The target is a bacterial host attachment protein, and the sequence used here may be just one domain of it. The site spans a helix and the neighbouring strand and loop, where acidic side chains lie among hydrophobic ones. The binder is a nanobody of 113 residues.

Target sequence: MQKKLGIWIDTKHAILVYLFGDDTQVKIFDSDIVTRERIDGEKKSASRFGKQFLNDEKHKEERHAHQVKEFLQLIVSEISDCDTIVVFGPSGMKIQLEKELKAQHELMNKPIAVETTDKMTENQTVAWVKQYFAGHS

Starting nanobody: EVQLVESGGGVVQPGGSLRLSCVASRIDFSEIALAWYRQTPGNQRDWLATISSNDRKIYADSVKGRFTVSRDNAKNTVYLQMNSLRPEDTALYYCRDRQRKYWGQGTLVTVSS

Co-folded model of the target and the binder:
């Protein structure tokens, strides 16, 4: 029996939908990625230029990179035995996740598709995955 | 309702060790990932380590080699073994359910001579 996995992902969370026969299992992972965080004081100060500004931006970039890495590695580490994967969603995170999946020895030779979609609820995501694999059996 | 309770914090000298525990209740522990964070006053929580439901471990560069995360599914518990502690490790330490946004209340670690 083929095990199928659909992964919806954006910068805020990932929804993993496993299909095995008629059974469906869903796992959801929140990211720690800060995409709209505003630093108090930055809007109050127009003088954040020069070396202090560049150092602050470097630390923000490093934190963001760690948040992305942890999120993607967590998702990959939670993937169990499956035969085919589709990664979908509205953001570039799906491309980064595809790269991480293809780097895994256990997954490198398995079919991995990538599809662009709009933002979805959990119920919409489950329905999309079922429909996707019904059309690609 | 999910509850996460951290314990094992305390005062320790530089170079010392502590083991923190995070006990989870009302949750299917074998199917969740848990992570450790720390926070100092006025700062955001910093991620330290994550342990997946499959016992895979991911560490922040700042603690790799000094901290070890582990889990005991029979006790619904995740541990953080902290070795070679430094004054900059002084913080409130939190555990978190990585599949949902559940946090514990934290346990305080103070490293001072």
């Amino acid at each position: 029996m083929q095990k199928k996995l659909g992964i919806w992902i954006d910068t805020k969370h990932a929804i993993l939908v496993y299909l095995f026969g008629d059974d469906t299992q869903v796992k959801i992972f929140d990211s720690d990625i800060v995409t709209r965080e505003r630093i108090d004081g930055e809007k109050k100060s127009a003088s954040r230029f020069g070396k202090q500004f560049l150092n602050d931006e470097k630390h923000k970039e490093e934190r963001h990179a760690h948040q992305v890495k942890e999120f993607l590695q967590l998702i990959v580490s939670e993937i169990s035995d499956c035969d085919t994967i589709v990664v979908f969603g509205p953001s570039g995170m799906k491309i980064q996740l595809e790269k991480e999946l293809k780097a895994q020895h256990e997954l490198m030779n398995k079919p991995i598709a990538v599809e662009t979609t709009d933002k979805m609820t959990e119920n919409q995501t489950v329905a999309w995955v079922k429909q996707y694999f019904a059309g690609h059996s | 309702e999910v509850q996460l309770v951290e314990s094992g914090g305390g005062v320790v000298q530089p170079g010392g060790s502590l083991r923190l525990s995070c006990v989870a209740s009302r949750i299917d522990f074998s199917e969740i990932a848990l992570a450790w964070y720390r926070q100092t006053p006025g700062n955001q929580r910093d991620w330290l380590a994550t342990i997946s439901s499959n016992d895979r471990k991911i560490y922040a560069d700042s603690v790799k080699g000094r901290f070890t995360v582990s889990r005991d599914n029979a006790k619904n518990t995740v541990y953080l073994q902290m070795n070679s502690l430094r004054p900059e490790d002084t913080a409130l330490y939190y555990c978190r359910d990585r599949q949902r946004k559940y946090w514990g209340q934290g346990t305080l670690v103070t490293v001072s001579s």

All structures and binding changes here are computed, not measured. Numbering runs sequentially along each chain and follows no antibody scheme.

At the start, the binder's CDR2 loop lies along the target helix from E70 to E78, while CDR3 meets target residues I28 to D32. Binder R96 forms a salt bridge with target D32, and binder R98 forms one with target E70. From the binder's framework, Y37 hydrogen-bonds to target D32 and W47 rests against target E70. Each variant is made from the best design so far, called the working design.

How is affinity affected by swapping N to R at position 54 and K to G at position 101?

Predicted affinity increases, and this becomes the working design. In CDR2, N54 hydrogen-bonds to the backbone of target S77, whereas the longer arginine lies against target E78, I79 and S80 at the helix's end. In CDR3, glycine gives up most of the lysine's contact with target D30. The backbone of binder R45 also gains a hydrogen bond to target R63. Broader coverage of the helix's end may help, but neither swap is tested alone.

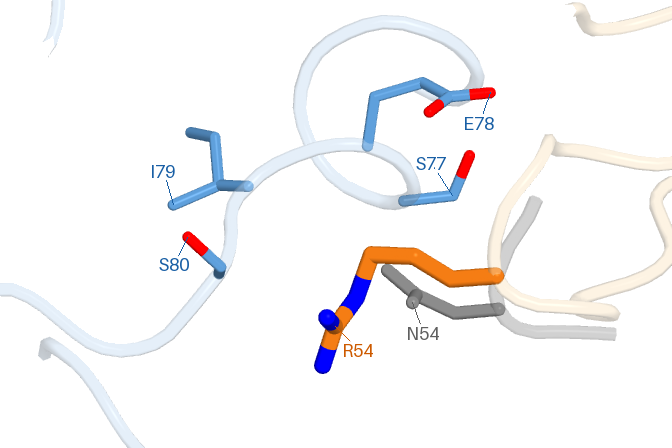
N to R at position 54 beside target S77 to S80, with the old side chain gray, the new one orange and target residues blue. Dashes in these pictures mark polar contacts in a single prediction; the text follows the consensus of the predictions, so the two can differ.

Do S to A at position 53 and R to A at position 98 weaken or strengthen the grip?

They weaken the predicted grip greatly, and both are dropped. The variant cannot be placed reliably on the target. In the working design, S53 hydrogen-bonds to target E78 through both backbone and side chain, while binder R98 bonds to the backbone of target D30, pairs with E70 and leans on L74. Alanine has neither hydroxyl nor charge, and losing the arginine's link between strand and helix is one plausible cause.

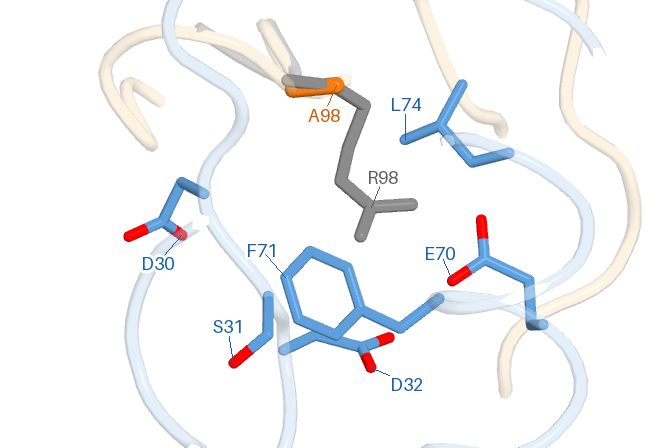
R to A at position 98, overlaid on the earlier pose, with target D30, D32, E70 and L74.

Do S to T at position 53 and I to L at position 58 make this a weaker binder?

No, it is predicted to be stronger, and both swaps are carried forward. Threonine keeps both hydrogen bonds to target E78 and, with its extra methyl group, also presses against that residue. Binder L58 touches target Q73 and L74, as isoleucine does. Binder R54 gains hydrogen bonds to the backbone of target S77 and I79, while binder E31 loses a salt bridge with target K27. Together, the swaps may seat CDR2 more snugly on the helix.

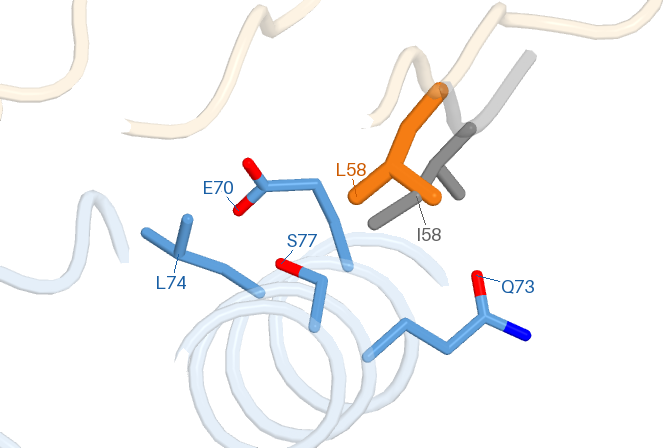
I to L at position 58, with target E70, Q73, L74 and S77.

Would R to V at position 54, R to L at 96, Q to V at 99 and R to N at 100 give a better binder?

No, a much worse one is predicted, so the working design stands. V54 still touches target E78 but loses the hydrogen bonds at the helix's end. Binder R96, which at this stage pairs with target D30 and touches D32, gives way to a leucine with no lasting contact. The light contacts of positions 99 and 100 dwindle, the binder shifts, and its Y37 and Q44 lose hydrogen bonds to target D32 and R63. Removing three arginines probably suits this acidic site poorly.

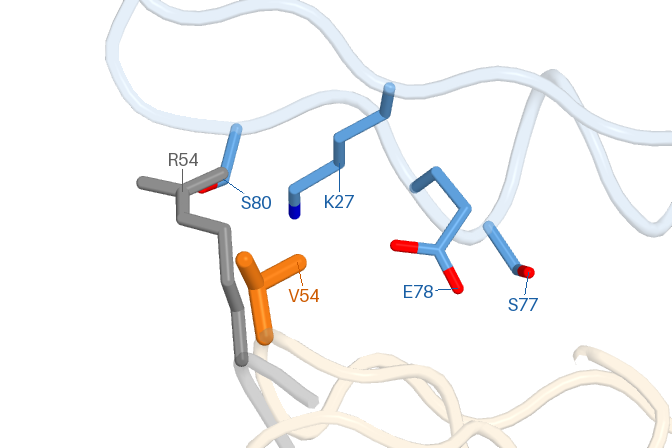
R to V at position 54, with the old binder overlaid on the new pose, near target S77, E78 and S80.

Briefly, what do T to S at position 53 and K to A at position 57 do to binding?

They have essentially no predicted effect, and neither is kept. Serine loses threonine's packing against target E78 but retains both hydrogen bonds, and binder E31 regains its salt bridge with target K27. Position 57 has no stable contact either way. The methyl group at 53 therefore seems dispensable.

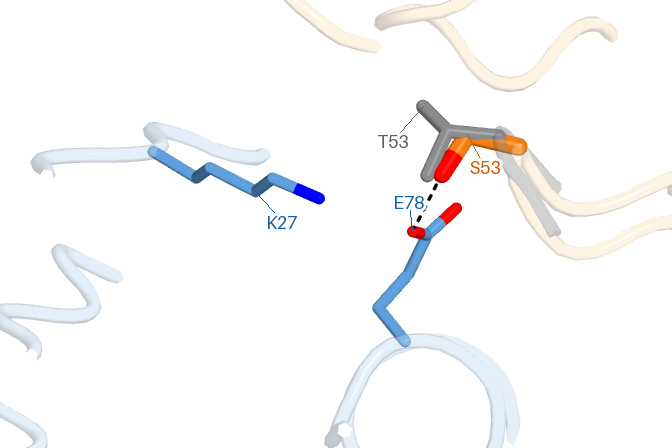
T to S at position 53, with target K27 and E78.

Do R to Y at position 54 and R to H at position 96 weaken binding?

Yes, modelled binding falls sharply, and the variant is set aside. Tyrosine trades the bonds to the target backbone for one to target K27 and lies against E78 and S80, while binder R56 takes over those backbone bonds. Histidine, shorter than arginine and mostly uncharged, loses the salt bridge with target D30 and only grazes D32. Binder T50 and L58 also lose contacts with target E70 and L74. The missing charge at 96 is a likely contributor.

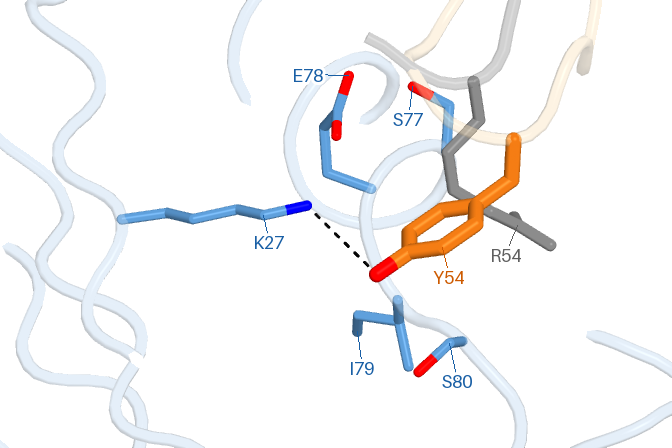
R to Y at position 54, with target K27 and S77 to S80.

What happens to affinity with S to K at position 52 and R to H at position 56?

Computed affinity decreases steeply, leaving the working design unchanged. Before the swaps, binder S52 sits against target E78 and binder R56 against target S77. Afterwards, no dependable arrangement emerges. Lysine might seem a good partner for glutamate, but it may be too long for this spot, and histidine lacks arginine's reach.

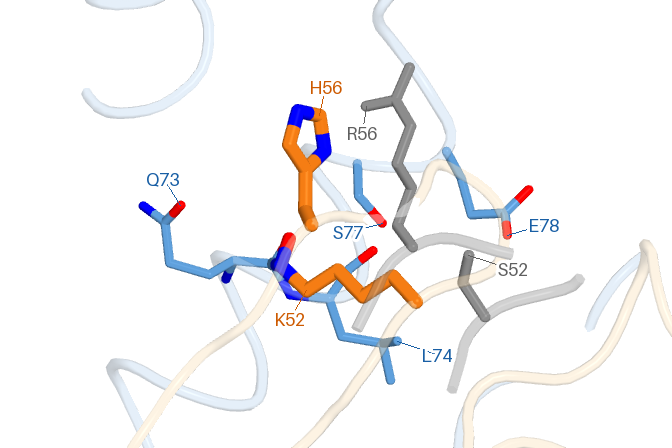
S to K at position 52 and R to H at position 56, with target Q73, L74, S77 and E78.

Is the grip looser or tighter with T to K at position 53 and R to Y at position 96?

It is predicted to be far looser, and neither swap stays. The binder's placement becomes uncertain, so only the old contacts offer clues. Lysine removes the hydroxyl that bonds to target E78, and tyrosine cannot replace the salt bridge with target D30. Either loss could matter.

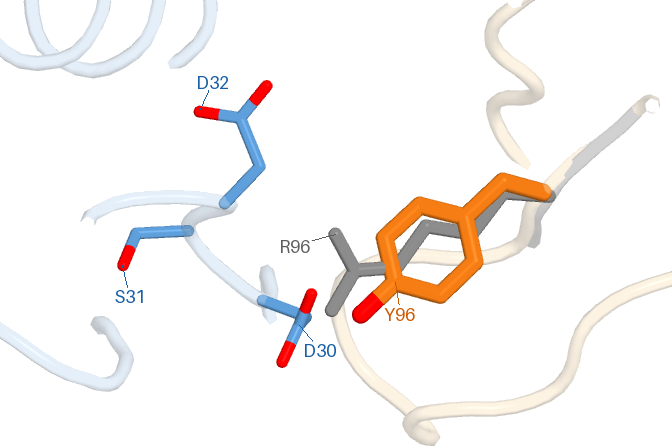
R to Y at position 96, overlaid on the earlier pose, with target D30, S31 and D32.

Is the binder weaker with T to V at position 53, R to Q at 56, R to L at 98 and R to I at 100?

Yes, far weaker in the prediction, and the variant is discarded. It sits differently on the target. V53 leaves target E78, and Q56 moves from target S77 to E70. L98 abandons target D30, E70 and L74 for Q73, S77 and Q104, while I100 bonds backbone to backbone with target H105. The original polar contacts probably help set the binder's orientation.

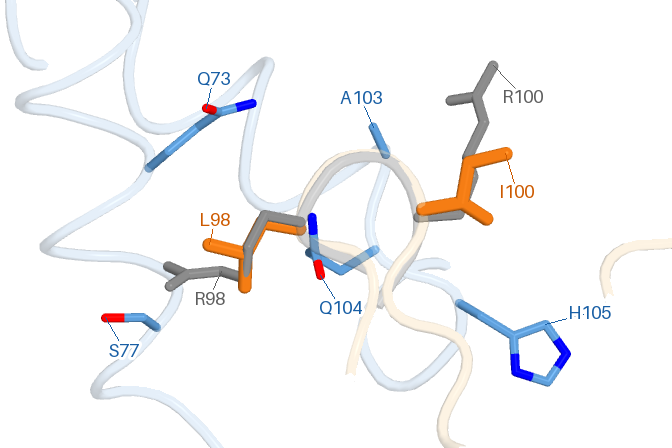
R to L at position 98 and R to I at position 100, with the old binder overlaid on the new pose, near target Q73, S77, Q104 and H105.

Would ordering R to S at position 54 and R to K at position 100 yield a better binder?

No, it is expected to be much worse, so both arginines remain. Serine keeps a hydrogen bond to the backbone of target S77 but loses I79 and E78. Binder R100 only brushes target I28, D30 and E122, and lysine keeps its charge without any steady contact. Reduced coverage of the helix's end may contribute, though these modest changes do not fully explain so large a drop.

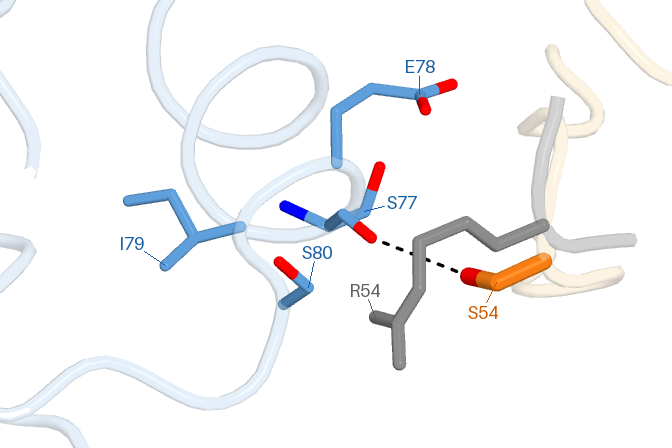
R to S at position 54, with target S77 to S80.

In short, how do T to I at position 53 and R to L at position 96 affect binding?

They badly impair predicted binding and are not kept. I53 still bonds to target E78 through its backbone and touches F29, but the side-chain hydrogen bond is gone. L96 again finds no partner in place of target D30 and D32. New contacts from binder R54 and Q99 apparently cannot make up for the lost polar pairings.

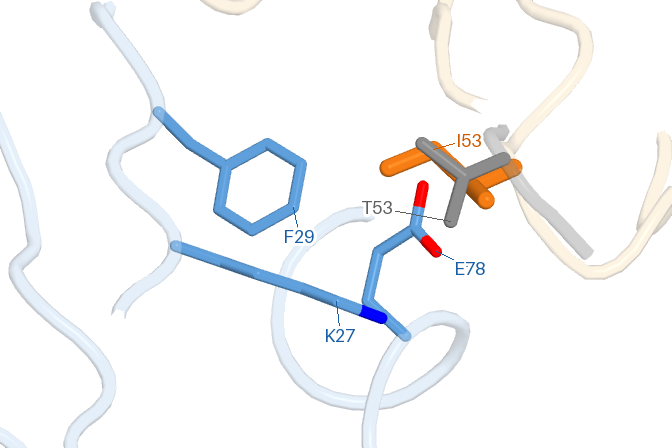
T to I at position 53, with target K27, F29 and E78.

Does binding weaken with T to S at position 53, R to K at 54, R to N at 98 and G to F at 101?

Yes, it is predicted to weaken severely, and the working design is retained. No convincing complex is found. Serine at 53 is tolerated in earlier designs, so suspicion falls on the other swaps. Asparagine is neutral and probably too short to span target D30 and E70, lysine offers fewer hydrogen bonds at the helix's end, and phenylalanine adds bulk near target D30.

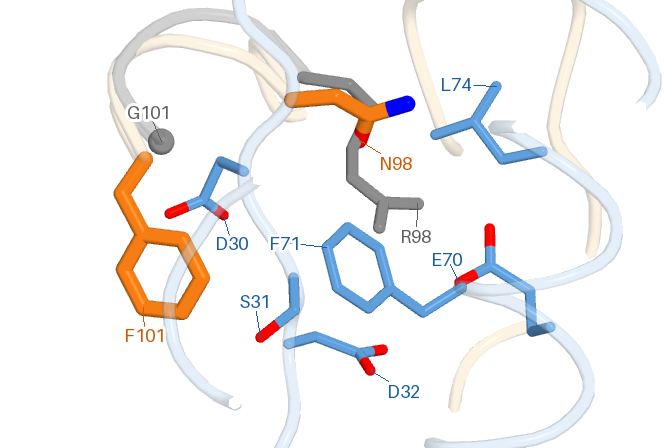
R to N at position 98 and G to F at position 101, overlaid on the earlier pose, with target D30, D32, E70 and L74.

What is the effect on affinity of T to I at position 50 and R to Y at position 96?

Predicted affinity decreases greatly, and both swaps are left behind. Isoleucine cannot make the threonine's hydrogen bond to target E70, and tyrosine removes the charge facing target D30. Two acidic residues would each lose a partner, although the modelled complex is too uncertain to confirm this.

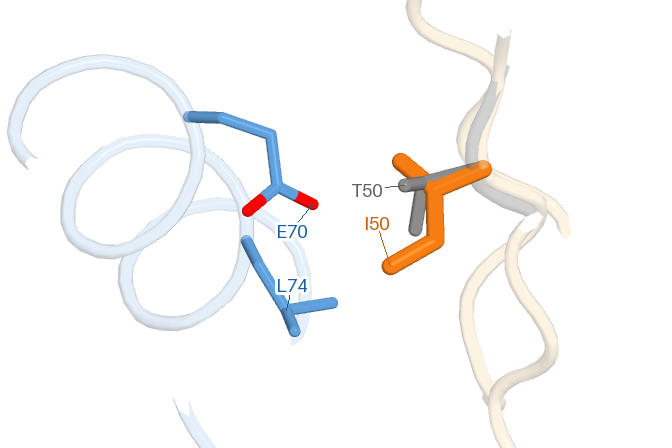
T to I at position 50, overlaid on the earlier pose, with target E70 and L74.

Do D to A at position 28, E to I at 31, R to L at 54 and Q to N at 99 weaken or strengthen the grip?

They strengthen the predicted grip, and this becomes the working design. L54 gives up the arginine's hydrogen bonds and rests against target E78 and S80. Where Q99 only skims the strand, the shorter N99 hydrogen-bonds to the backbone of target I28 and lies against F29. Binder S52 and T53 gain hydrogen bonds to the target's S77 backbone and K27 respectively, while binder T50 and L58 lose contacts with target E70 and L74.

Binder positions 28 and 31, in CDR1, have no steady contact before or after, though removing two negative charges may help near an acidic site. No single swap can be given the credit.

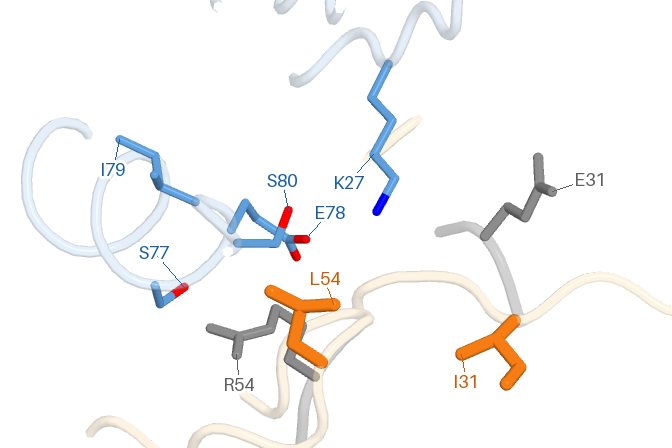
R to L at position 54 and E to I at position 31, with target K27 and S77 to S80.

Do S to H at position 52, T to F at 53, L to S at 54 and R to K at 96 make a weaker binder?

Yes, a far weaker one is predicted, with no trustworthy placement, and the working design holds. Rings at 52 and 53 replace small residues that hydrogen-bond to target S77, E78 and K27, and may crowd the helix. Serine offers target E78 and S80 less surface than leucine does. Lysine keeps the charge at 96 but may not reproduce arginine's hold on both target D30 and the S31 backbone.

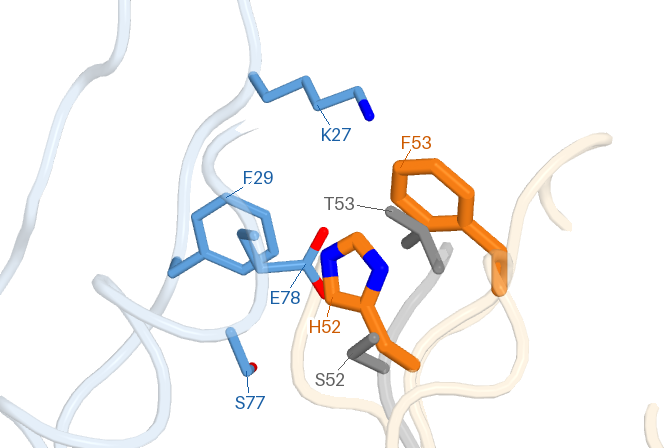
S to H at position 52 and T to F at position 53, overlaid on the earlier pose, with target K27, F29, S77 and E78.

Would F to I at position 29, L to I at 34, L to I at 54 and K to P at 57 give a better binder?

No, a roughly equivalent one is predicted, and the swaps are not adopted. Binder positions 29, 34 and 57 make no sustained contact in either form. I54 touches target S77 and E78 instead of E78 and S80. Binder T53 gains contact with target F29 and binder R98 a salt bridge with target D32, while binder R56 and R96 each lose a bond to the target backbone. These changes seem to cancel.

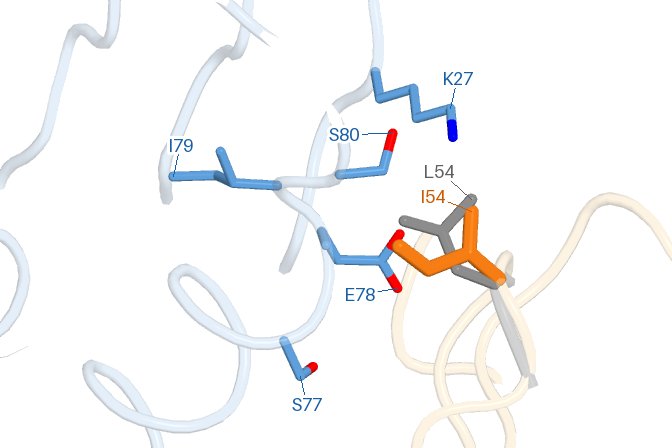
L to I at position 54, with target K27 and S77 to S80.

Which design is best overall?

It carries A28, I31, T53, L54, L58, N99 and G101, and it is predicted to bind far better than the starting nanobody, with a confidently modelled interface.

Final nanobody: EVQLVESGGGVVQPGGSLRLSCVASRIAFSIIALAWYRQTPGNQRDWLATISTLDRKLYADSVKGRFTVSRDNAKNTVYLQMNSLRPEDTALYYCRDRNRGYWGQGTLVTVSS

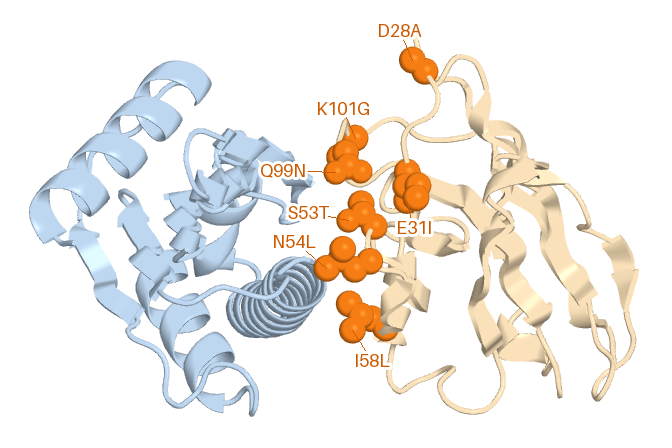
The whole final complex, with the target pale blue, the binder pale orange and side chains that differ from the start as orange spheres.

What does this target want from a binder?

Because the swaps always come in groups, the preferences at individual positions are inferences. The predictions favor two CDR3 arginines: R96 pairing with target D30, and R98 tying the D30 backbone to target E70 and L74. Every variant that replaces either fares much worse. Beside them, binder N99 supplies a short polar side chain at the target strand, and framework Y37 and W47 meet target D32 and E70.

In CDR2, the predictions favor small hydroxyl-bearing residues near target S77 and E78, with serine at 52 and threonine or serine at 53. Position 54 accommodates leucine, isoleucine or arginine against the helix's end, while binder R56 bonds to the target backbone and binder L58 covers target Q73 and S77.

The changes to avoid, on these predictions, are bulk at 52 or 53, loss of the hydroxyl at 53, and replacement of R96 or R98. Binder R100 is also safer kept, since every variant lacking it has much poorer predicted binding despite its faint contacts.